# A nanobody against an isochorismatase family protein

The target was an isochorismatase family protein from Lactobacillaceae.

Target sequence: MKKALLVIDVQTDVVKEAYQHDQIIRKINERISRYRKDDSSALIFIQHEDEELIRGSNGWQFDSMLNVKDDDIVVAKTHPNSFYRTRLQDVLNRLAVTDLEVCGAQTQYCIDTTIRIAHDREYPIEIYRDAYTTVDNEFIDAATTNSYYANMWDGRFATVKEEI

Starting nanobody, numbered sequentially rather than by an antibody scheme: QVQLQESGGGLVQAGGSLKLSCTASGLTSDIIRLGWFRQIARKKREFVASIFLKSGKTNYLDSVKGRFIISRDDAKNTLYLQMNSLKPEDTAVYYCAAFEKGEVYPVGDPNGYWGQGTQVTVSS

The predicted pose of the binder on its target:
Amino acid sequence: MKKALLVIDVQTDVVKEAYQHDQIIRKINERISRYRKDDSSALIFIQHEDEELIRGSNGWQFDSMLNVKDDDIVVAKTHPNSFYRTRLQDVLNRLAVTDLEVCGAQTQYCIDTTIRIAHDREYPIEIYRDAYTTVDNEFIDAATTNSYYANMWDGRFATVKEEI
Amino acid sequence: QVQLQESGGGLVQAGGSLKLSCTASGLTSDIIRLGWFRQIARKKREFVASIFLKSGKTNYLDSVKGRFIISRDDAKNTLYLQMNSLKPEDTAVYYCAAFEKGEVYPVGDPNGYWGQGTQVTVSS
């Protein structure tokens, strides 16, 4: 069994107004640290880009609190599905990854879409409560969105975990 | 093989203008955007302007908006940067870049394809 952590879209303009911004990124950094210590694990960052989130712009950069290293591997994407027209599947195959953990933003967009597609690709998926976030929208606040999606994923698409 | 070659740099007085050119060859259907970046000594490359190949949508660094104009001649596969009202802080090496959809890169080098760079120096 080889696990990879997918750190999805923890980028300045994606998370700047996100619910519990500092707390969520600190949790993500704890997950990152554990994966760095395990020689049999992989760590992959996903970085979104489109006409409103331009590669090289300040808003596209990883959030300043995120613990990245210059030689960490990034997969660029243009759609919520991290697999769609990206090299993510090729990277996972080359690294012989069998299991995934997912974290990042935003809950109902890139996180949800990637979980559902990874599930259909037959990956067992773990996601820690408080390791993903989003912003309020006109219908649902971010806290409710996070709880709603955790309940929907758990036992059907992923295993939602809580760290003691 | 994508290859990019810049030209048009030089020395210009503050308030003056320059037009940079970038000839591109080997562009594949996966190239979605062309752009200009600049590097001020010992700093990371800074985004200046880009144009999306299908939509023609342009984006600019805030500090150059209204002064710089990115454009493209599809027939010549040439990207341009018209730089007006130049300031001493615009002094840099300017790089042409092309970006593929779905690339894999290290965090410290979010590279597409880059040219060799052309020096722009704005005297006060």
């Amino acid at each position: 069994m080889k696990k990879a952590l997918l750190v999805i879209d923890v980028q300045t303009d994606v998370v700047k107004e996100a619910y519990q911004h500092d707390q969520i990124i600190r949790k993500i950094n704890e997950r990152i640290s554990r994966y760095r210590k395990d020689d049999s694990s992989a760590l992959i960052f996903i970085q979104h880009e489109d006409e409103e989130l331009i590669r090289g712009s300040n808003g596209w950069q990883f959030d300043s609190m995120l613990n990245v290293k210059d030689d960490d591997i990034v997969v660029a994407k243009t759609h919520p599905n991290s697999f769609y027209r990206t090299r993510l599947q090729d990277v996972l195959n080359r690294l012989a990854v069998t299991d995934l953990e997912v974290c990042g933003a935003q809950t109902q967009y890139c996180i949800d879409t990637t979980i559902r597609i990874a599930h259909d690709r037959e990956y067992p998926i773990e996601i820690y409560r408080d390791a993903y976030t989003t912003v309020d929208n006109e219908f649902i606040d971010a806290a409710t969105t996070n709880s709603y999606y955790a309940n929907m994923w758990d036992g059907r698409f992923a295993t939602v975990k809580e760290e003691i | 093989q994508v290859q990019l070659q810049e030209s048009g740099g030089g020395l210009v007085q503050a308030g003056g203008s320059l037009k940079l050119s970038c000839t591109a060859s080997g562009l594949t259907s996966d190239i979605i955007r062309l752009g200009w970046f600049r590097q001020i000594a010992r700093k990371k490359r800074e985004f200046v302007a880009s144009i999306f190949l299908k939509s023609g949508k342009t984006n600019y660094l805030d500090s150059v908006k209204g002064r710089f104009i990115i454009s493209r001649d599809d027939a010549k596969n040439t990207l341009y940067l018209q730089m007006n009202s130049l300031k001493p802080e615009d002094t840099a090496v300017y790089y042409c870049a092309a970006f593929e959809k779905g690339e894999v890169y290290p965090v410290g080098d979010p590279n597409g394809y880059w040219g060799q760079g052309t020096q722009v120096t704005v005297s006060s």

All structures and binding changes described here were computational predictions, not experimental observations.

## Variant 1: E103G

The replacement E103G, in CDR3, left predicted binding essentially unchanged. Glu103 had formed a salt bridge with target Arg55 and a main-chain hydrogen bond with target Ala76, and glycine kept only the latter. New contacts may have made up the difference: binder Lys57 paired with target Glu52, while binder Tyr105 and Asn111 engaged target Arg55. The starting design remained the current lead.

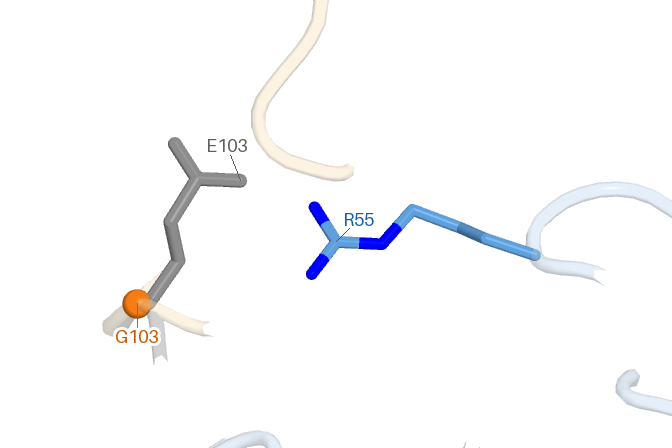
E103G beside target Arg55, with the old side chain in gray, the new residue in orange and the target in blue. In every panel, a dashed line is a polar contact in that particular model; a bond that most other predictions lack is treated as absent in the text.

## Variant 2: Y105F

Y105F, also in CDR3, was expected to hurt binding. Tyr105 had rested against target Trp60 and Val74, paired its backbone with that valine, and hydrogen-bonded to target Gln47. Phenylalanine retains the ring but lacks the hydroxyl, which suggested that the bond to Gln47 mattered. The variant could not be placed reliably on the target and was dropped.

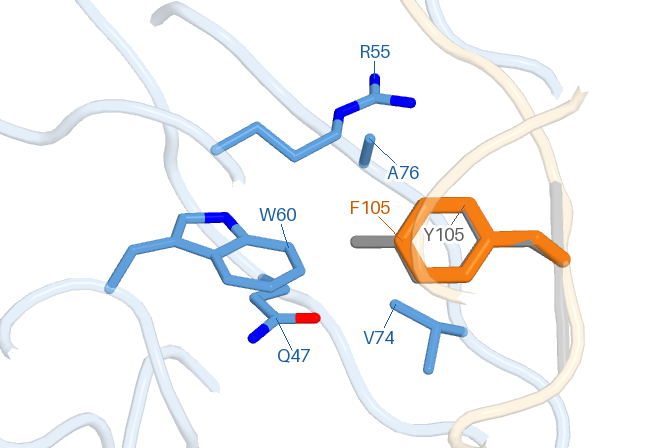
Y105F among target Gln47, Arg55, Trp60, Val74 and Ala76.

## Variant 3: K57R and G108D

Combining K57R in CDR2 with G108D in CDR3 reduced predicted binding. Lys57 had lain against target Glu51, and Gly108 had shared a main-chain hydrogen bond with target Asp70. A new carboxylate beside Asp70 could have been repelled, but there was no dependable model of the complex, and neither replacement was tested alone. Neither was kept.

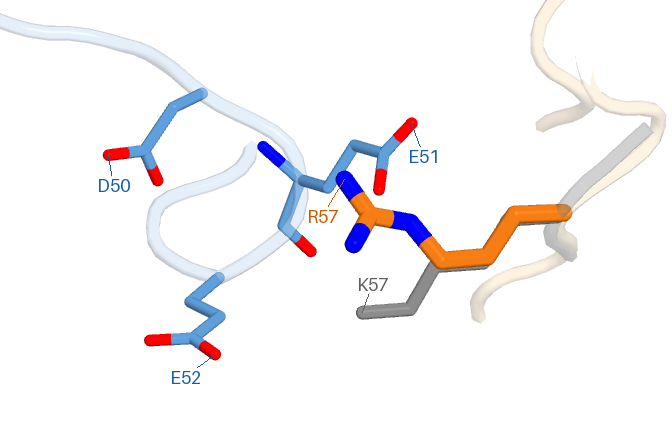
K57R superimposed on the earlier design's pose, near target Asp50, Glu51 and Glu52.

## Variant 4: Y105W

Y105W was predicted to be damaging. Its binding geometry was uncertain, but an indole is bulkier than a phenol and carries its hydrogen-bond donor elsewhere. It probably could not both fit against target Trp60 and Val74 and reach target Gln47 as tyrosine had. The current lead stood.

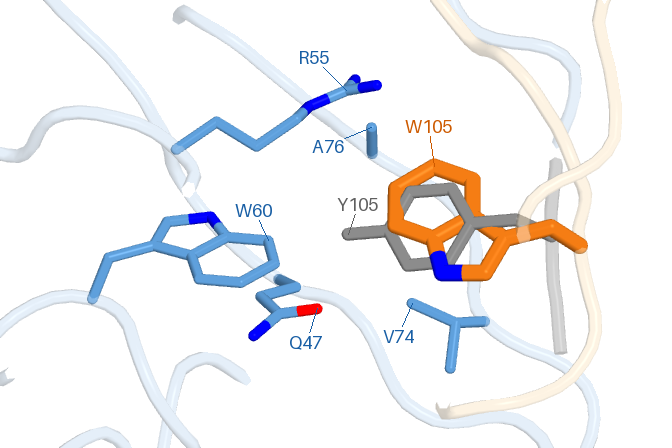
Y105W with target Gln47, Arg55, Trp60, Val74 and Ala76.

## Variant 5: E103Q

With E103Q, predicted binding was reduced, and the variant was set aside. Glutamine has nearly the shape of glutamate but no charge for the salt bridge to target Arg55. That loss was an incomplete explanation, since glycine had been tolerated here. Perhaps glycine allowed a compensating adjustment that glutamine did not, though no trustworthy structure emerged to check this.

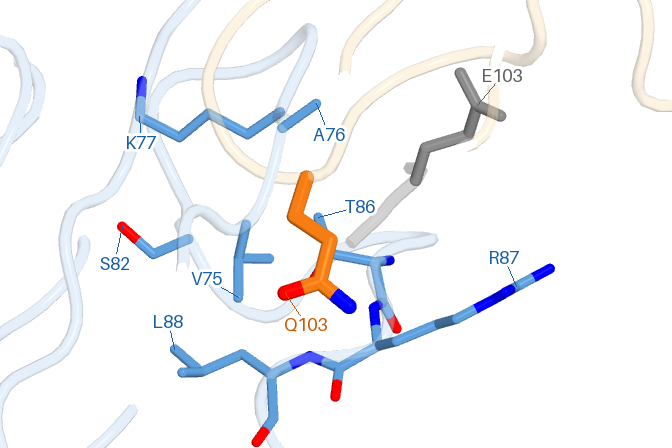
E103Q overlaid on the earlier design's pose, with nearby target residues including Ala76, Lys77, Thr86 and Arg87.

## Variant 6: R33Q

R33Q, in CDR1, was expected to help binding. Arg33 had pressed against target Arg55, bringing positive charges close together. Glutamine removed that pairing and hydrogen-bonded to the backbone of Arg55, so a likely repulsion gave way to a favorable polar contact. Binder Asn111 also gained a hydrogen bond to Arg55, and binder Phe52 reached target Asp50. This variant became the current lead.

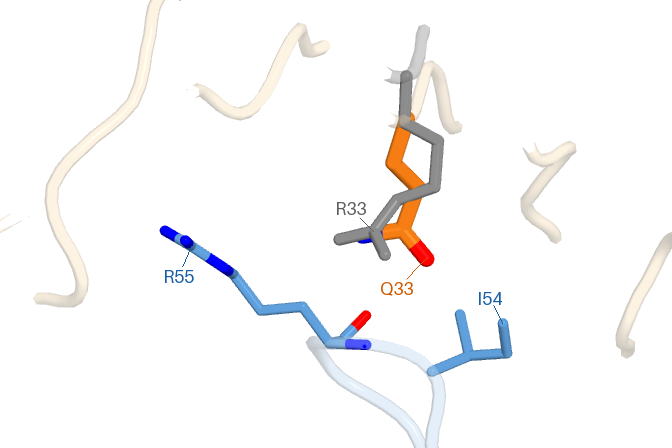
R33Q next to target Ile54 and Arg55.

## Variant 7: Y105F

On the lead carrying Gln33, Y105F sharply reduced predicted binding. Here the tyrosine ring had sat against target Val74 and Ala76, still hydrogen-bonded to target Gln47. Removing the hydroxyl again left the complex poorly defined, consistent with that bond helping to position CDR3. Tyrosine was retained.

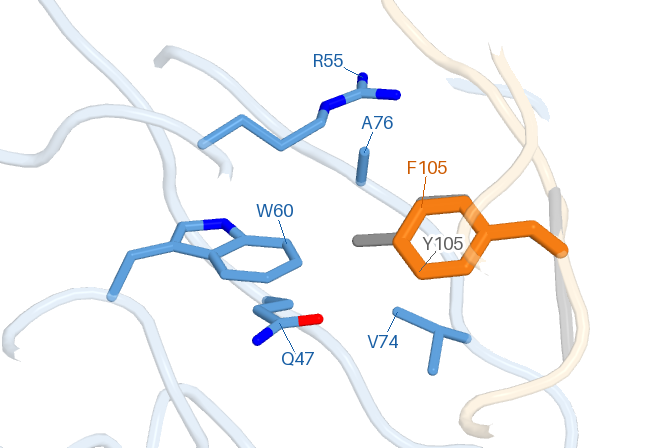
Y105F and the surrounding target Gln47, Arg55, Trp60, Val74 and Ala76.

## Variant 8: G108S and G112D

The CDR3 pair G108S and G112D was predicted to be severely damaging and was not carried forward. Gly108 had bonded to the main chain of target Asp70, whereas Gly112 had made no persistent contact with the target. The variant found no convincing binding mode. Losing either glycine could have restricted the loop's conformation, and this result alone could not say which was responsible.

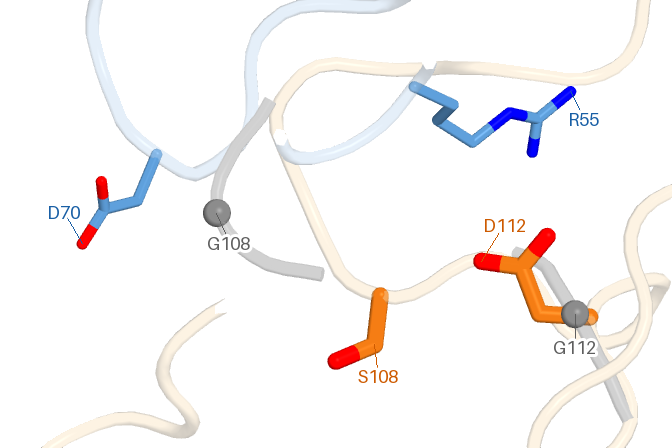
G108S and G112D laid onto the earlier design's pose, with target Arg55 and Asp70.

## Variant 9: Y105N

Y105N was expected to hurt binding badly. Asparagine can form hydrogen bonds, but it was probably too short to reach target Gln47, and it offered no ring to cover target Val74 and Ala76. Its actual contacts could not be assigned with confidence, and the current lead kept Tyr105.

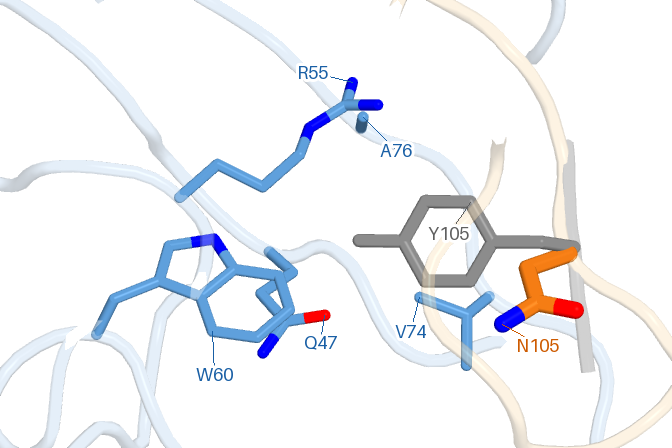
Y105N near target Gln47, Arg55, Trp60, Val74 and Ala76.

## Variant 10: G102Y

G102Y, in CDR3, greatly reduced predicted binding. Gly102 had only grazed target Ala76, Arg85, Thr86 and Arg87, but light contact at a glycine need not mean spare room. A large ring may have crowded this surface or disfavored the loop's backbone conformation. No reliable complex was obtained, and glycine stayed.

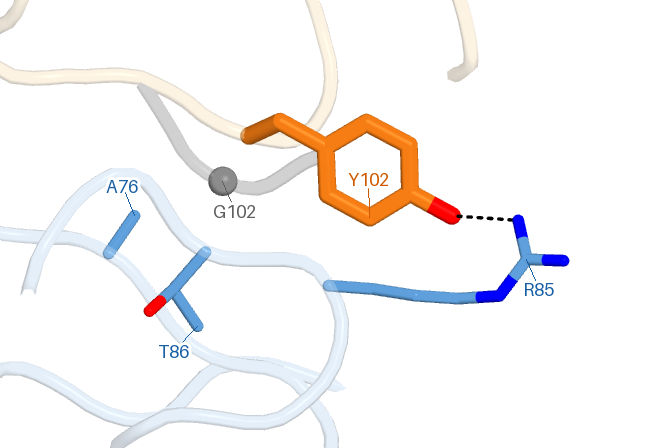
G102Y beside target Ala76, Arg85 and Thr86.

## Variant 11: S55N and E103G

S55N in CDR2 together with E103G was predicted to be damaging. Binder Asn55 preserved the serine's hydrogen bond to target Glu51. Gly103 kept the main-chain bond to target Ala76 but gave up the salt bridge to target Arg55, while binder Gly102 gained backbone hydrogen bonds to target Glu49 and Arg55. The missing charge pair was a plausible cause, although a cost from S55N could not be excluded. The current lead did not change.

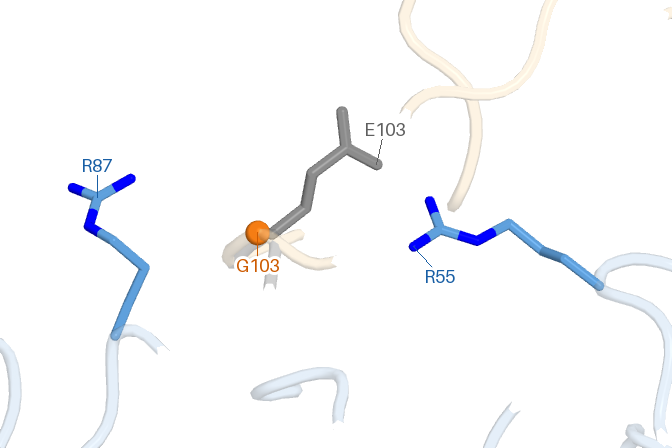
E103G with target Arg55 and Arg87.

## Variant 12: G108S

G108S on its own improved predicted binding. Serine preserved the glycine's main-chain hydrogen bond with target Asp70, added a side-chain bond to that residue's backbone, and nestled against it. A small hydroxyl side chain seemed well suited to this target loop. In hindsight, the loss in variant 8 pointed to G112D, alone or in combination. The current lead now carried R33Q and G108S.

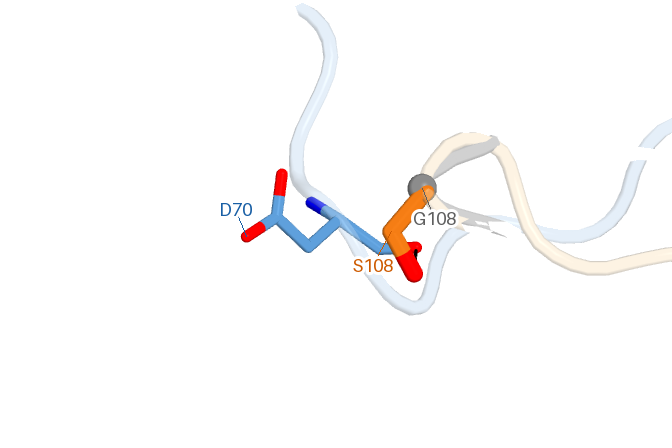
G108S next to target Asp70.

## Variant 13: G102L

G102L was predicted to be highly damaging. In the current lead, Gly102 had come close enough to form a main-chain hydrogen bond with target Arg87. Leucine, like tyrosine before it, gave no well-defined complex, suggesting that bulk was unwelcome here whether aliphatic or aromatic. The variant was discarded.

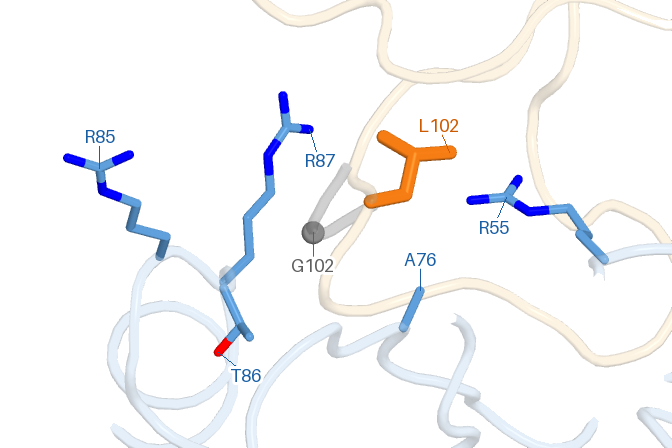
G102L superimposed on the earlier design's pose, among target Arg55, Ala76, Arg85, Thr86 and Arg87.

## Variant 14: E103G

On the lead carrying Gln33 and Ser108, E103G strongly reduced predicted binding and was not kept. Both glutamate and glycine bonded to the main chain of target Ala76, and this lead had shown no salt bridge at Glu103 to lose. What disappeared was the neighboring bond between binder Gly102 and target Arg87. Consecutive glycines may have loosened the loop. The starting design, which tolerated the same replacement, had lacked that bond, which might explain the different outcomes.

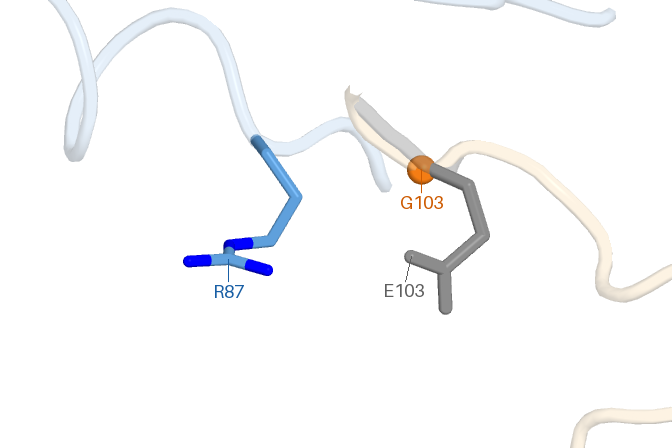
E103G near target Arg87.

## Variant 15: F99M and Y105F

Pairing F99M with Y105F, both in CDR3, was expected to hurt binding severely. Phe99 had lain against target Arg55, a good partner for an aromatic ring, and Tyr105 had held its hydrogen bond to target Gln47. The variant's placement was unresolved. Y105F had already been unfavorable alone, so little could be learned about methionine. The current lead kept both original residues.

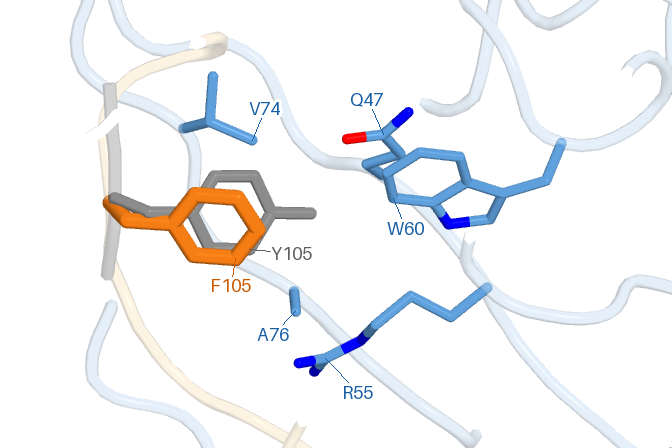
Y105F shown with target Gln47, Arg55, Trp60, Val74 and Ala76.

## Variant 16: P110F and N111G

The adjacent CDR3 replacements P110F and N111G were predicted to be strongly advantageous. Pro110 had contacted only target Trp60; phenylalanine covered both Trp60 and target Gly56, and its backbone hydrogen-bonded to target Arg55. Gly111 merely brushed Arg55, losing the asparagine's hydrogen bond. Elsewhere, binder Glu103 settled against Arg55, and binder Tyr105 traded contact with target Ala76 for Trp60.

The larger ring probably buried more surface, and glycine may have let the loop accommodate it, but their contributions were not separated. Both joined the current lead.

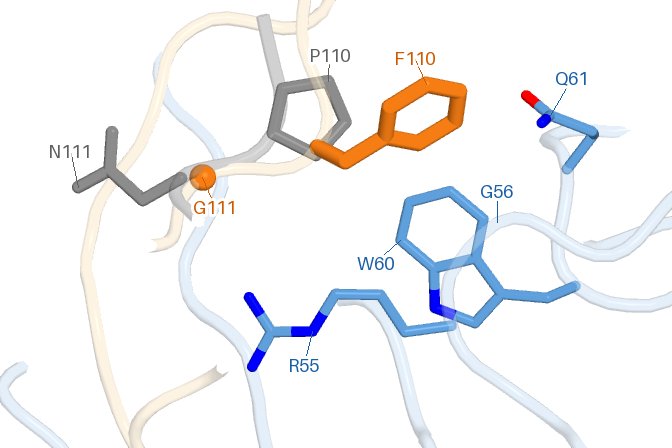
P110F and N111G beside target Arg55, Gly56, Trp60 and Gln61.

## Variant 17: F52K and F110N

With F52K in CDR2 and F110N in CDR3, predicted binding was reduced. Phe52 had spanned target Asp50, Glu51 and Ile54, whereas lysine touched only Glu51 and formed no salt bridge despite the acidic surroundings. Asn110 kept the backbone bond to target Arg55 and the contact with target Trp60, but lost target Gly56. Each replacement gave up aromatic packing, so either could have contributed. Neither was adopted.

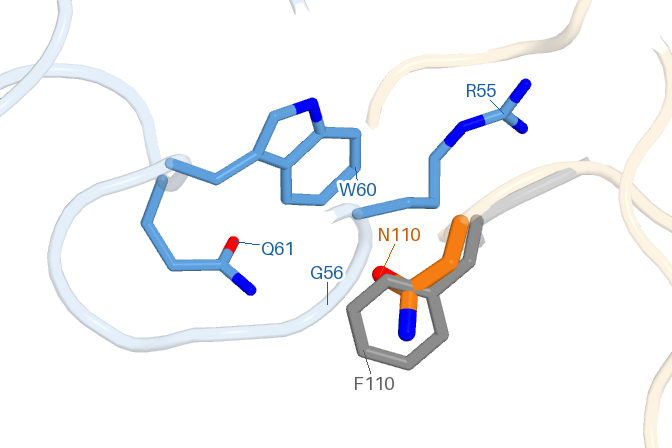
F110N with target Arg55, Gly56, Trp60 and Gln61.

## Variant 18: G102Y

On the lead carrying Phe110 and Gly111, G102Y was expected to hurt binding greatly. This time the complex could be interpreted: tyrosine leaned on target Arg85, but the glycine's main-chain bond to target Arg87 was gone, and binder Glu103 no longer rested against target Arg55. The ring apparently displaced this stretch of CDR3, costing more than its new contact returned. The current lead was retained.

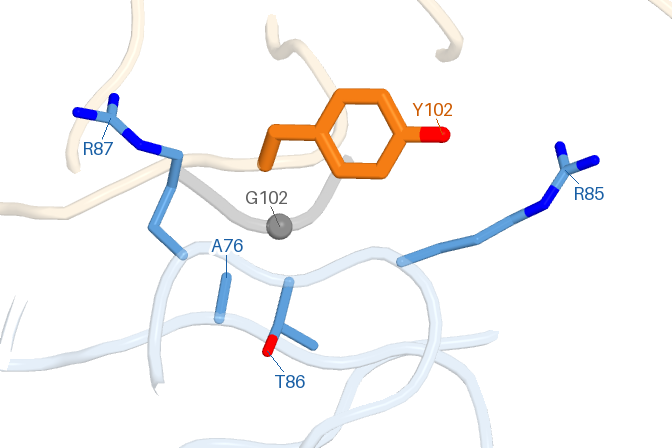
G102Y among target Ala76, Arg85, Thr86 and Arg87.

## The final design and what the target wants

The best design carried R33Q, G108S, P110F and N111G, and its predicted binding was greatly improved over the start, with a confidently modelled interface.

Final sequence: QVQLQESGGGLVQAGGSLKLSCTASGLTSDIIQLGWFRQIARKKREFVASIFLKSGKTNYLDSVKGRFIISRDDAKNTLYLQMNSLKPEDTAVYYCAAFEKGEVYPVSDFGGYWGQGTQVTVSS

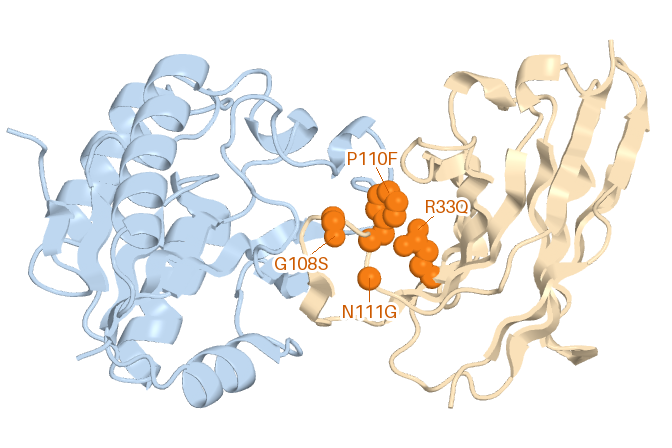
The whole final complex, with the target in pale blue, the binder in pale orange and side chains that differ from the start as orange spheres.

The predictions favored a CDR3 that laid its backbone along the target's: binder Gly102 against target Arg87, Glu103 against Ala76, Tyr105 against Val74, Val107 against Asp70 and Asp72, and Ser108 against Asp70. Within that stretch, they preferred glycine at 102, glutamate at 103, a small hydroxyl at 108, and tyrosine at 105, whose ring and hydroxyl both appeared necessary. Phenylalanine at 110 together with glycine at 111 suited the surface around target Gly56 and Trp60.

Around this core, binder Phe37, Phe47, Phe52 and Phe99 provided aromatic cover for the target loop from Asp50 to Ser57, while binder Glu100 and Glu103 paired with target Arg87 and Arg55, respectively. A neutral polar residue was preferred at binder position 33, probably for relieving repulsion, since Gln33 showed no steady contact in the final complex. The predictions argued against a positive charge there, bulk at 102, replacing Tyr105 or Glu103, and exchanging both rings at 52 and 110 for polar side chains. More tentatively, they also disfavored aspartate at binder positions 108 and 112, each tested only alongside another replacement.